# Mutating a minibinder against a Flammeovirga HPt domain-containing protein

The binder covers a largely helical surface on an HPt domain-containing protein from Flammeovirga. The target's Ile23, Phe26, Ile36, Cys39, Phe40 and Ile73 form a nonpolar patch, bordered by its polar Glu22, Thr25, Gln32, Ser35 and Asp43.

Target sequence: MKPNFIKTYLTIPLLKMKIWEEIKTFAQEEYQQLSIIKCFQRDFYDLISEARGGITENNQTLLLQSLHTLKGIAGTIGATRLQFITKEAEGMARIDNAFIDEIEHCGKVSIDALNNHCG

Starting binder sequence: SRRARERAREIIRETFGDSPEAGKLAYPMEVLLADIVDEYPNDPERRAREIAKLVAPMKPTVARKRAERAQ

The predicted pose of the binder on its target:
């Protein structure tokens, strides 16, 4: 992991609250907010599993498609740090499972943060 | 369900168009729309009412953001 990446990555907040608050204007009930997060968590882990499969099978197209999709949904839900690390991964010449582990960790803490902003 | 998610994406396109502003709200709106589609498979009138209630708050917001981008 590059030194400049670490400094930038840690300064990016887990959530862009402007986005989550905008979501709440139509997802006004807690059960709706929880449903969004539950689906995001499921989709997140499916995409992580798909990305790891891309590495194992030497399938660069699948790997990059999985990361592209993850970057997109992270952005729409306000997981701005996760969005950043997936964007960085898309630009890397070689992505290994250690970097996917970092993305997975970021997603876990982002999902925890979202759950703390329901209600 | 996957079919409900596909239907939800169609509803978003029909309601908000194919604009960047619609894309920014797409995933969370898609999730909730799919929940409505799955919950009322045999009650199209109630399904339509629940869809309308969900999307109505964002219509002015999306329209305003489109106008701001066009300036």

The 71-residue binder lays helix 2 across this patch, with helix 3 beside the target's Glu22 and Phe26. All structures and binding outcomes here are computer predictions, not measurements. Each mutant is made from the current lead, the best design so far, and compared with it.

## V31M

Here V31M is examined. It enhances predicted binding and becomes the current lead. On binder helix 2, Val31 touches the target's Ile36 and Cys39, whereas methionine keeps only Cys39. The binder's Leu25 and Pro57 now reach target Phe26, and its Thr61 hydrogen-bonds to target Thr25, while its Tyr27 loses backbone hydrogen bonds to target Cys39 and Phe40. The benefit may come from a shift in how the binder sits.

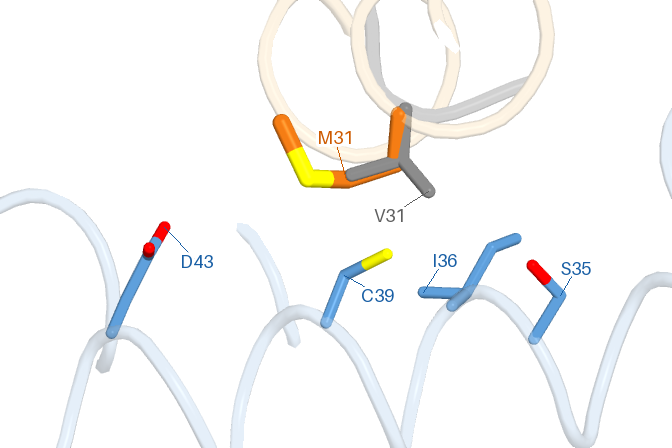
V31M near target Ser35, Ile36, Cys39 and Asp43, with the old side chain gray, the new one orange and target residues blue. The close-ups each come from a single predicted structure, whose polar contacts are dashed; some don't hold up in repeat predictions, and the text doesn't count them.

## P28V and M29Y

Consider P28V with M29Y. Predicted affinity falls sharply, so neither is kept. On helix 2, valine retains proline's contacts with target Ile23 and Ile36 but loses Phe26, which tyrosine still touches as methionine did. The binder's Leu32, Pro57 and Met58 also lose that ring. Disturbed packing around it is a plausible cause, though neither mutation can be singled out.

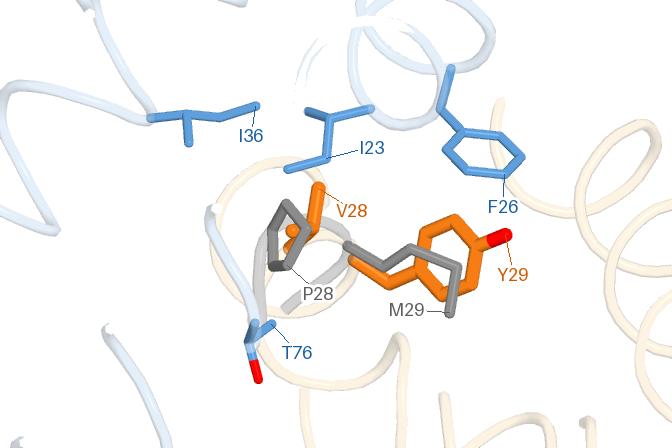
P28V and M29Y beside target Ile23, Phe26, Ile36 and Thr76.

## E6R

For E6R, the prediction is much lower affinity, and the mutant is dropped. Neither side chain at this helix 1 position makes steady target contact, yet the binder's Pro57 and Thr61 lose target Phe26, and Thr61 loses its hydrogen bond to target Thr25. Local contacts do not explain this; the charge reversal may act through the binder's fold.

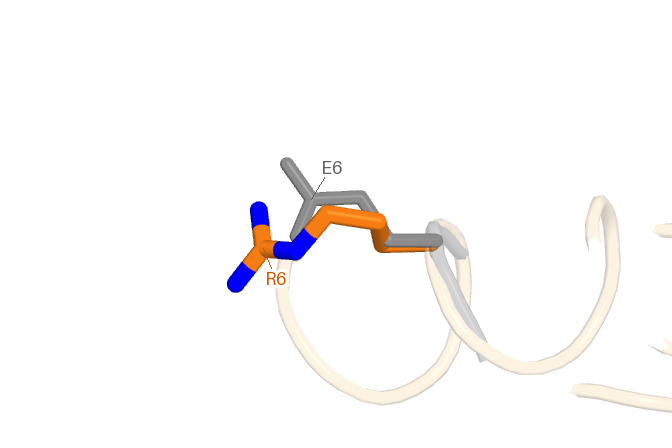
E6R, with no target residue close enough to be drawn.

## L25S and L32Q

Relative to the current lead, L25S with L32Q greatly weakens the predicted association and is discarded. On helix 2, Leu25 touches target Glu22 and Phe26, while Leu32 nestles among target Phe26, Ala27, Gln32 and Ile36. The mutant cannot be placed reliably on the target. Trading both leucines for polar residues probably removes too much hydrophobic surface.

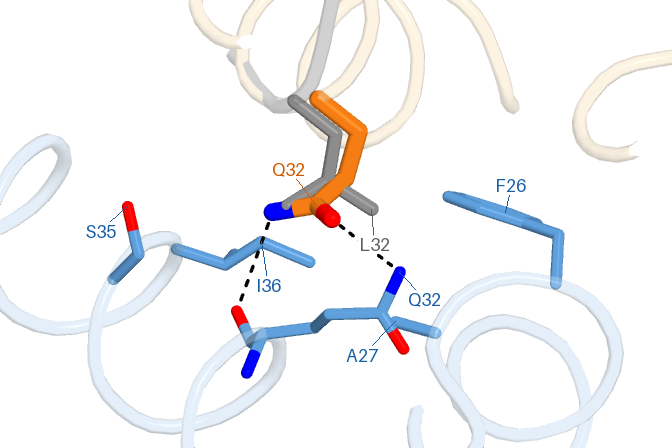
L32Q near target Phe26, Ala27, Gln32, Ser35 and Ile36.

## P57L

The consequence of P57L is stronger predicted binding, and it joins V31M in the current lead. Proline on helix 3 touches only target Phe26; leucine keeps this contact and extends to Gln28 in the target's loop. The binder's Tyr27 also regains its hydrogen bond to the backbone of target Phe40. Leucine's reach may help, as may its greater ease in a helix.

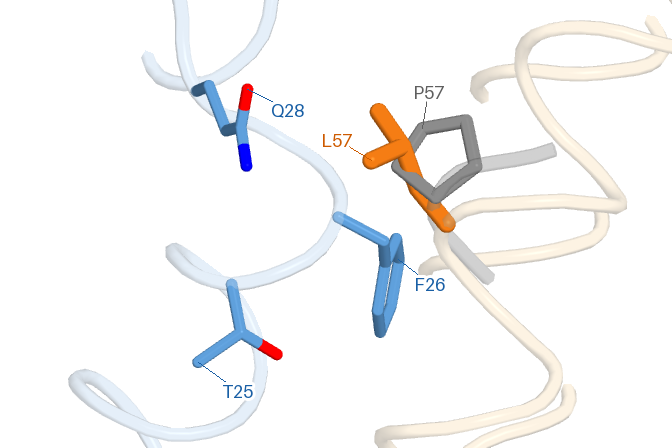
P57L beside target Thr25, Phe26 and Gln28.

## L32F and M58D

Here L32F and M58D are examined together. Predicted binding is greatly diminished, and the lead stands. The binder's Leu32 on helix 2 and Met58 on helix 3 both touch target Phe26, but the mutant has no dependable modelled placement. Extra bulk at 32, a charge beside the nonpolar ring, or both could be responsible.

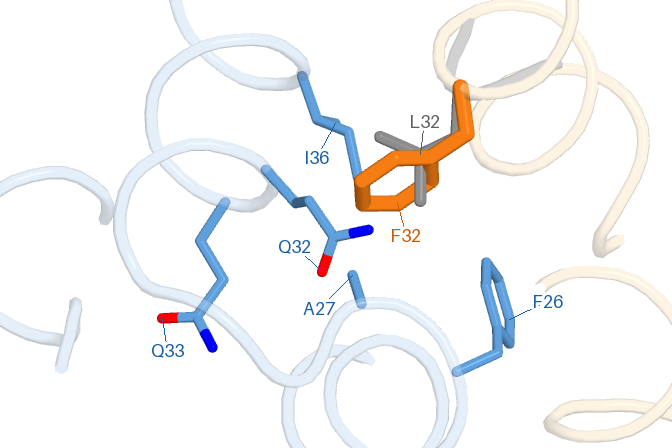
L32F, laid onto the earlier design's pose, near target Phe26, Ala27, Gln32, Gln33 and Ile36.

## P28L

Consider P28L. Computed affinity is far lower, so proline stays. Leucine keeps target Ile23 and Phe26 but exchanges Ile36 for Thr76. Nearby, the binder's Tyr27 loses target Phe40 and its Met29 loses target Phe26. Proline's compact ring seems to seat helix 2 in a way that a projecting side chain does not.

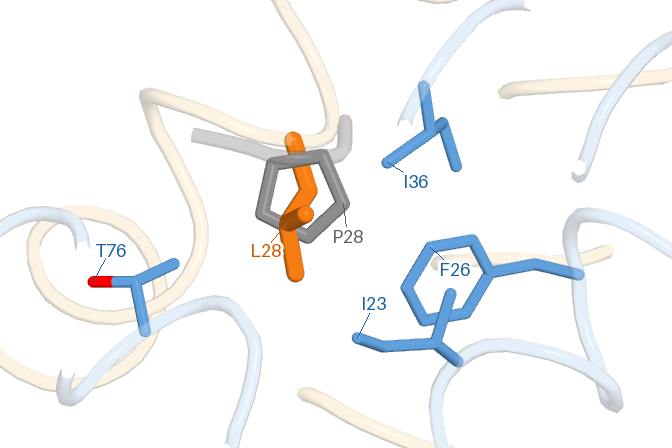
P28L among target Ile23, Phe26, Ile36 and Thr76.

## E68R

E68R is predicted to be about neutral for affinity and is not adopted. On helix 3, glutamate forms a salt bridge with target Lys18 but lies near the like-charged Glu22. Arginine reverses the arrangement, pairing with Glu22 while approaching Lys18. Attraction and repulsion plausibly offset each other either way.

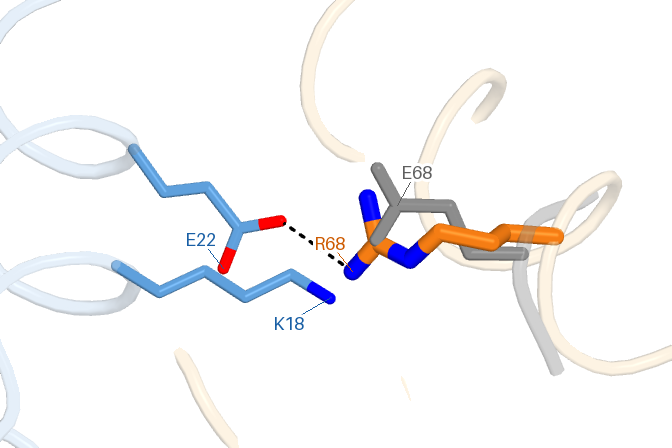
E68R near target Lys18 and Glu22.

## L32Y

Relative to the current lead, L32Y markedly weakens the modelled association and is set aside. Tyrosine retains target Phe26, Ala27 and Gln32, even hydrogen-bonding to the last, but loses Ile36. The binder's Leu57 also loses target Gln28. The rigid ring may fit poorly here, and a new hydrogen bond does not appear to compensate.

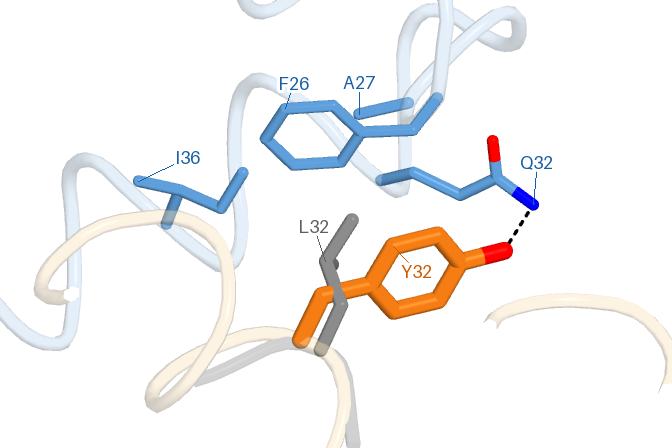
L32Y among target Phe26, Ala27, Gln32 and Ile36.

## K65H

The consequence of K65H is weaker predicted binding, so lysine stays. On helix 3, it forms a salt bridge with target Glu22. Histidine still touches that glutamate but, being shorter and usually uncharged, makes no salt bridge, which likely explains the loss.

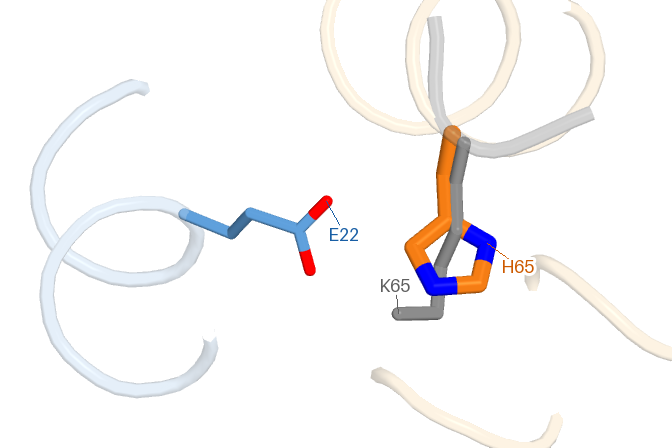
K65H next to target Glu22.

## M58W

Here M58W is examined. It greatly diminishes predicted binding and is dropped. Both side chains touch target Phe26, but with tryptophan the binder's Leu57 loses target Gln28, and its Tyr27 and Thr61 lose hydrogen bonds to target Phe40 and Thr25. The bulky ring may displace helix 3, whereas flexible methionine adapts to the space.

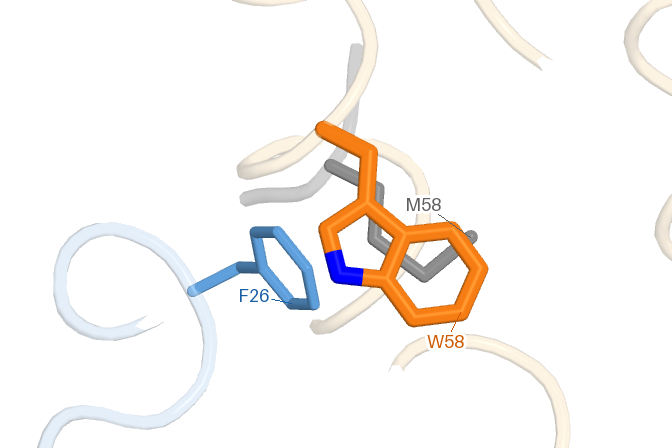
M58W against target Phe26.

## L32R and K65R

Consider L32R with K65R. Predicted affinity is lowered, and the pair is not kept. Binder Arg32 still touches target Ala27, Gln32 and Ile36, but replaces leucine's nonpolar contact with Phe26 by a hydrogen bond to its backbone. Binder Arg65 preserves the salt bridge to target Glu22. That makes position 32 the likelier cause, although the pair cannot establish it.

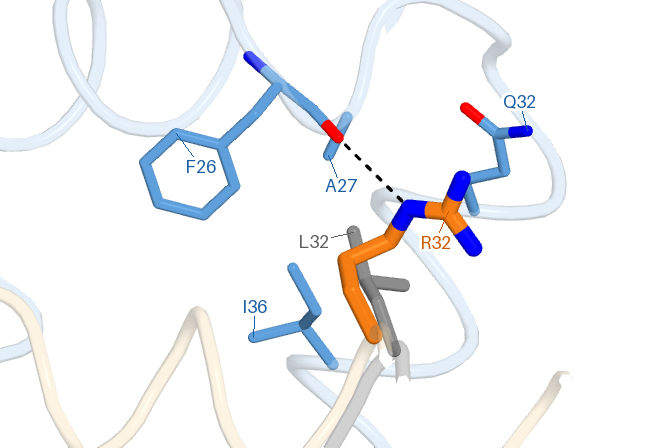
L32R among target Phe26, Ala27, Gln32 and Ile36.

## M29L

For M29L, the prediction is a large loss of affinity, so methionine stays. Leucine likewise touches target Phe26, but the binder's Thr61 loses that ring and its Tyr27 loses the backbone hydrogen bond to target Phe40. These changes only partly explain so large a drop; an unbranched, flexible chain may fit best here.

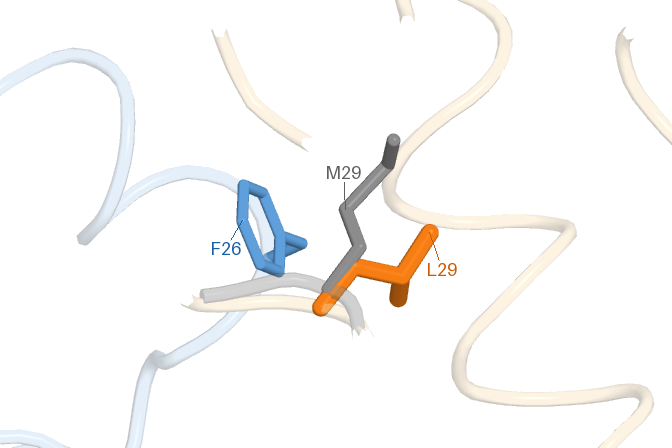
M29L against target Phe26.

## M31V and R66E

Relative to the current lead, M31V with R66E strengthens the predicted association. The new lead carries P57L and R66E, with the original valine back at 31. Valine recovers target Ile36 alongside Cys39, and the binder's Pro28 gains target Thr76. Position 66 on helix 3 makes no steady target contact before or after. The share of each mutation is unresolved, especially since methionine was favored in the earlier background.

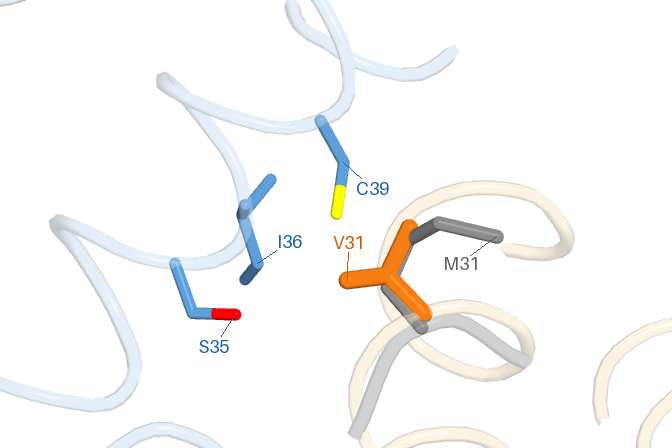
M31V near target Ser35, Ile36 and Cys39.

## L32F

The consequence of L32F alone is much weaker predicted binding, and leucine is retained. Like tyrosine, phenylalanine touches target Phe26, Ala27 and Gln32 but misses Ile36, and the binder's Leu57 again loses target Gln28. Because phenylalanine lacks tyrosine's hydroxyl, the shared problem is probably ring shape and size.

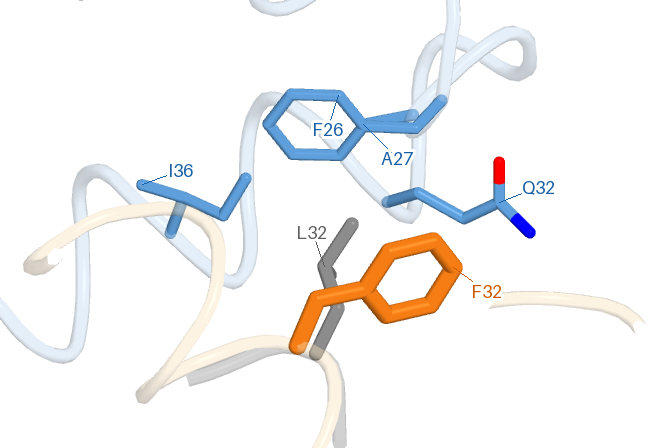
L32F among target Phe26, Ala27, Gln32 and Ile36.

## V31I

Here V31I is examined. Predicted binding is essentially unaffected, and the lead keeps valine. Isoleucine touches the same target residues, Ile36 and Cys39, while the binder's Leu25 and Thr61 lose contact with target Glu22. The position seems to have room for an extra carbon without profiting from it.

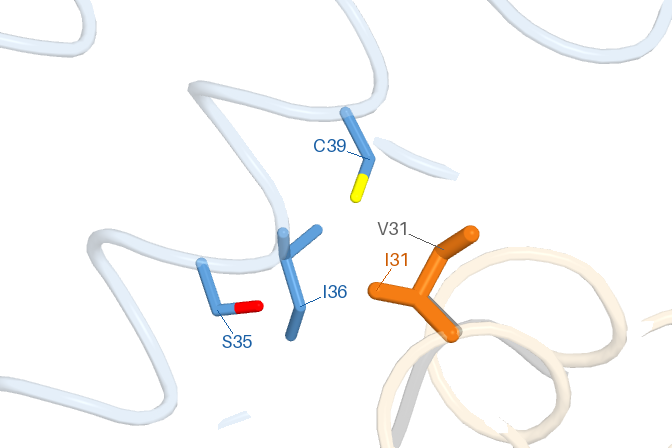
V31I near target Ser35, Ile36 and Cys39.

## The final design

The best design differs from the start by P57L and R66E. It is predicted to bind far better, with a confidently modelled interface.

Final binder sequence: SRRARERAREIIRETFGDSPEAGKLAYPMEVLLADIVDEYPNDPERRAREIAKLVALMKPTVARKEAERAQ

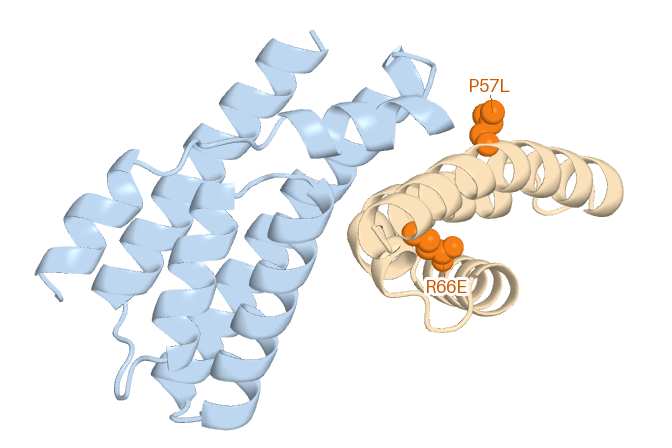
The final complex, with the target pale blue, the binder pale orange and side chains that differ from the start as orange spheres.

## What this target wants from a binder

The predictions favor closely fitted nonpolar side chains around target Phe26 and Ile36. On the binder, that means compact proline at 28, flexible methionine at 29 and 58, and leucine at 32 and 57. Binder position 31 accepts valine, isoleucine or methionine, with the preference possibly depending on the rest of the sequence.

At the rim, they favor a positive side chain at binder position 65 for target Glu22, while position 68 tolerates either charge. The final model also has the binder's Tyr27 against target Phe40 and Ile73, its Arg5 paired with target Asp43, and its Asp35 hydrogen-bonded to target Ser35, although none of these was mutated.

The predictions argue against aromatic rings at binder positions 32 and 58, and less directly against polar replacements in the nonpolar patch. Even a conservative swap at binder position 29, or a charge reversal away from the interface at 6, can sharply reduce predicted binding.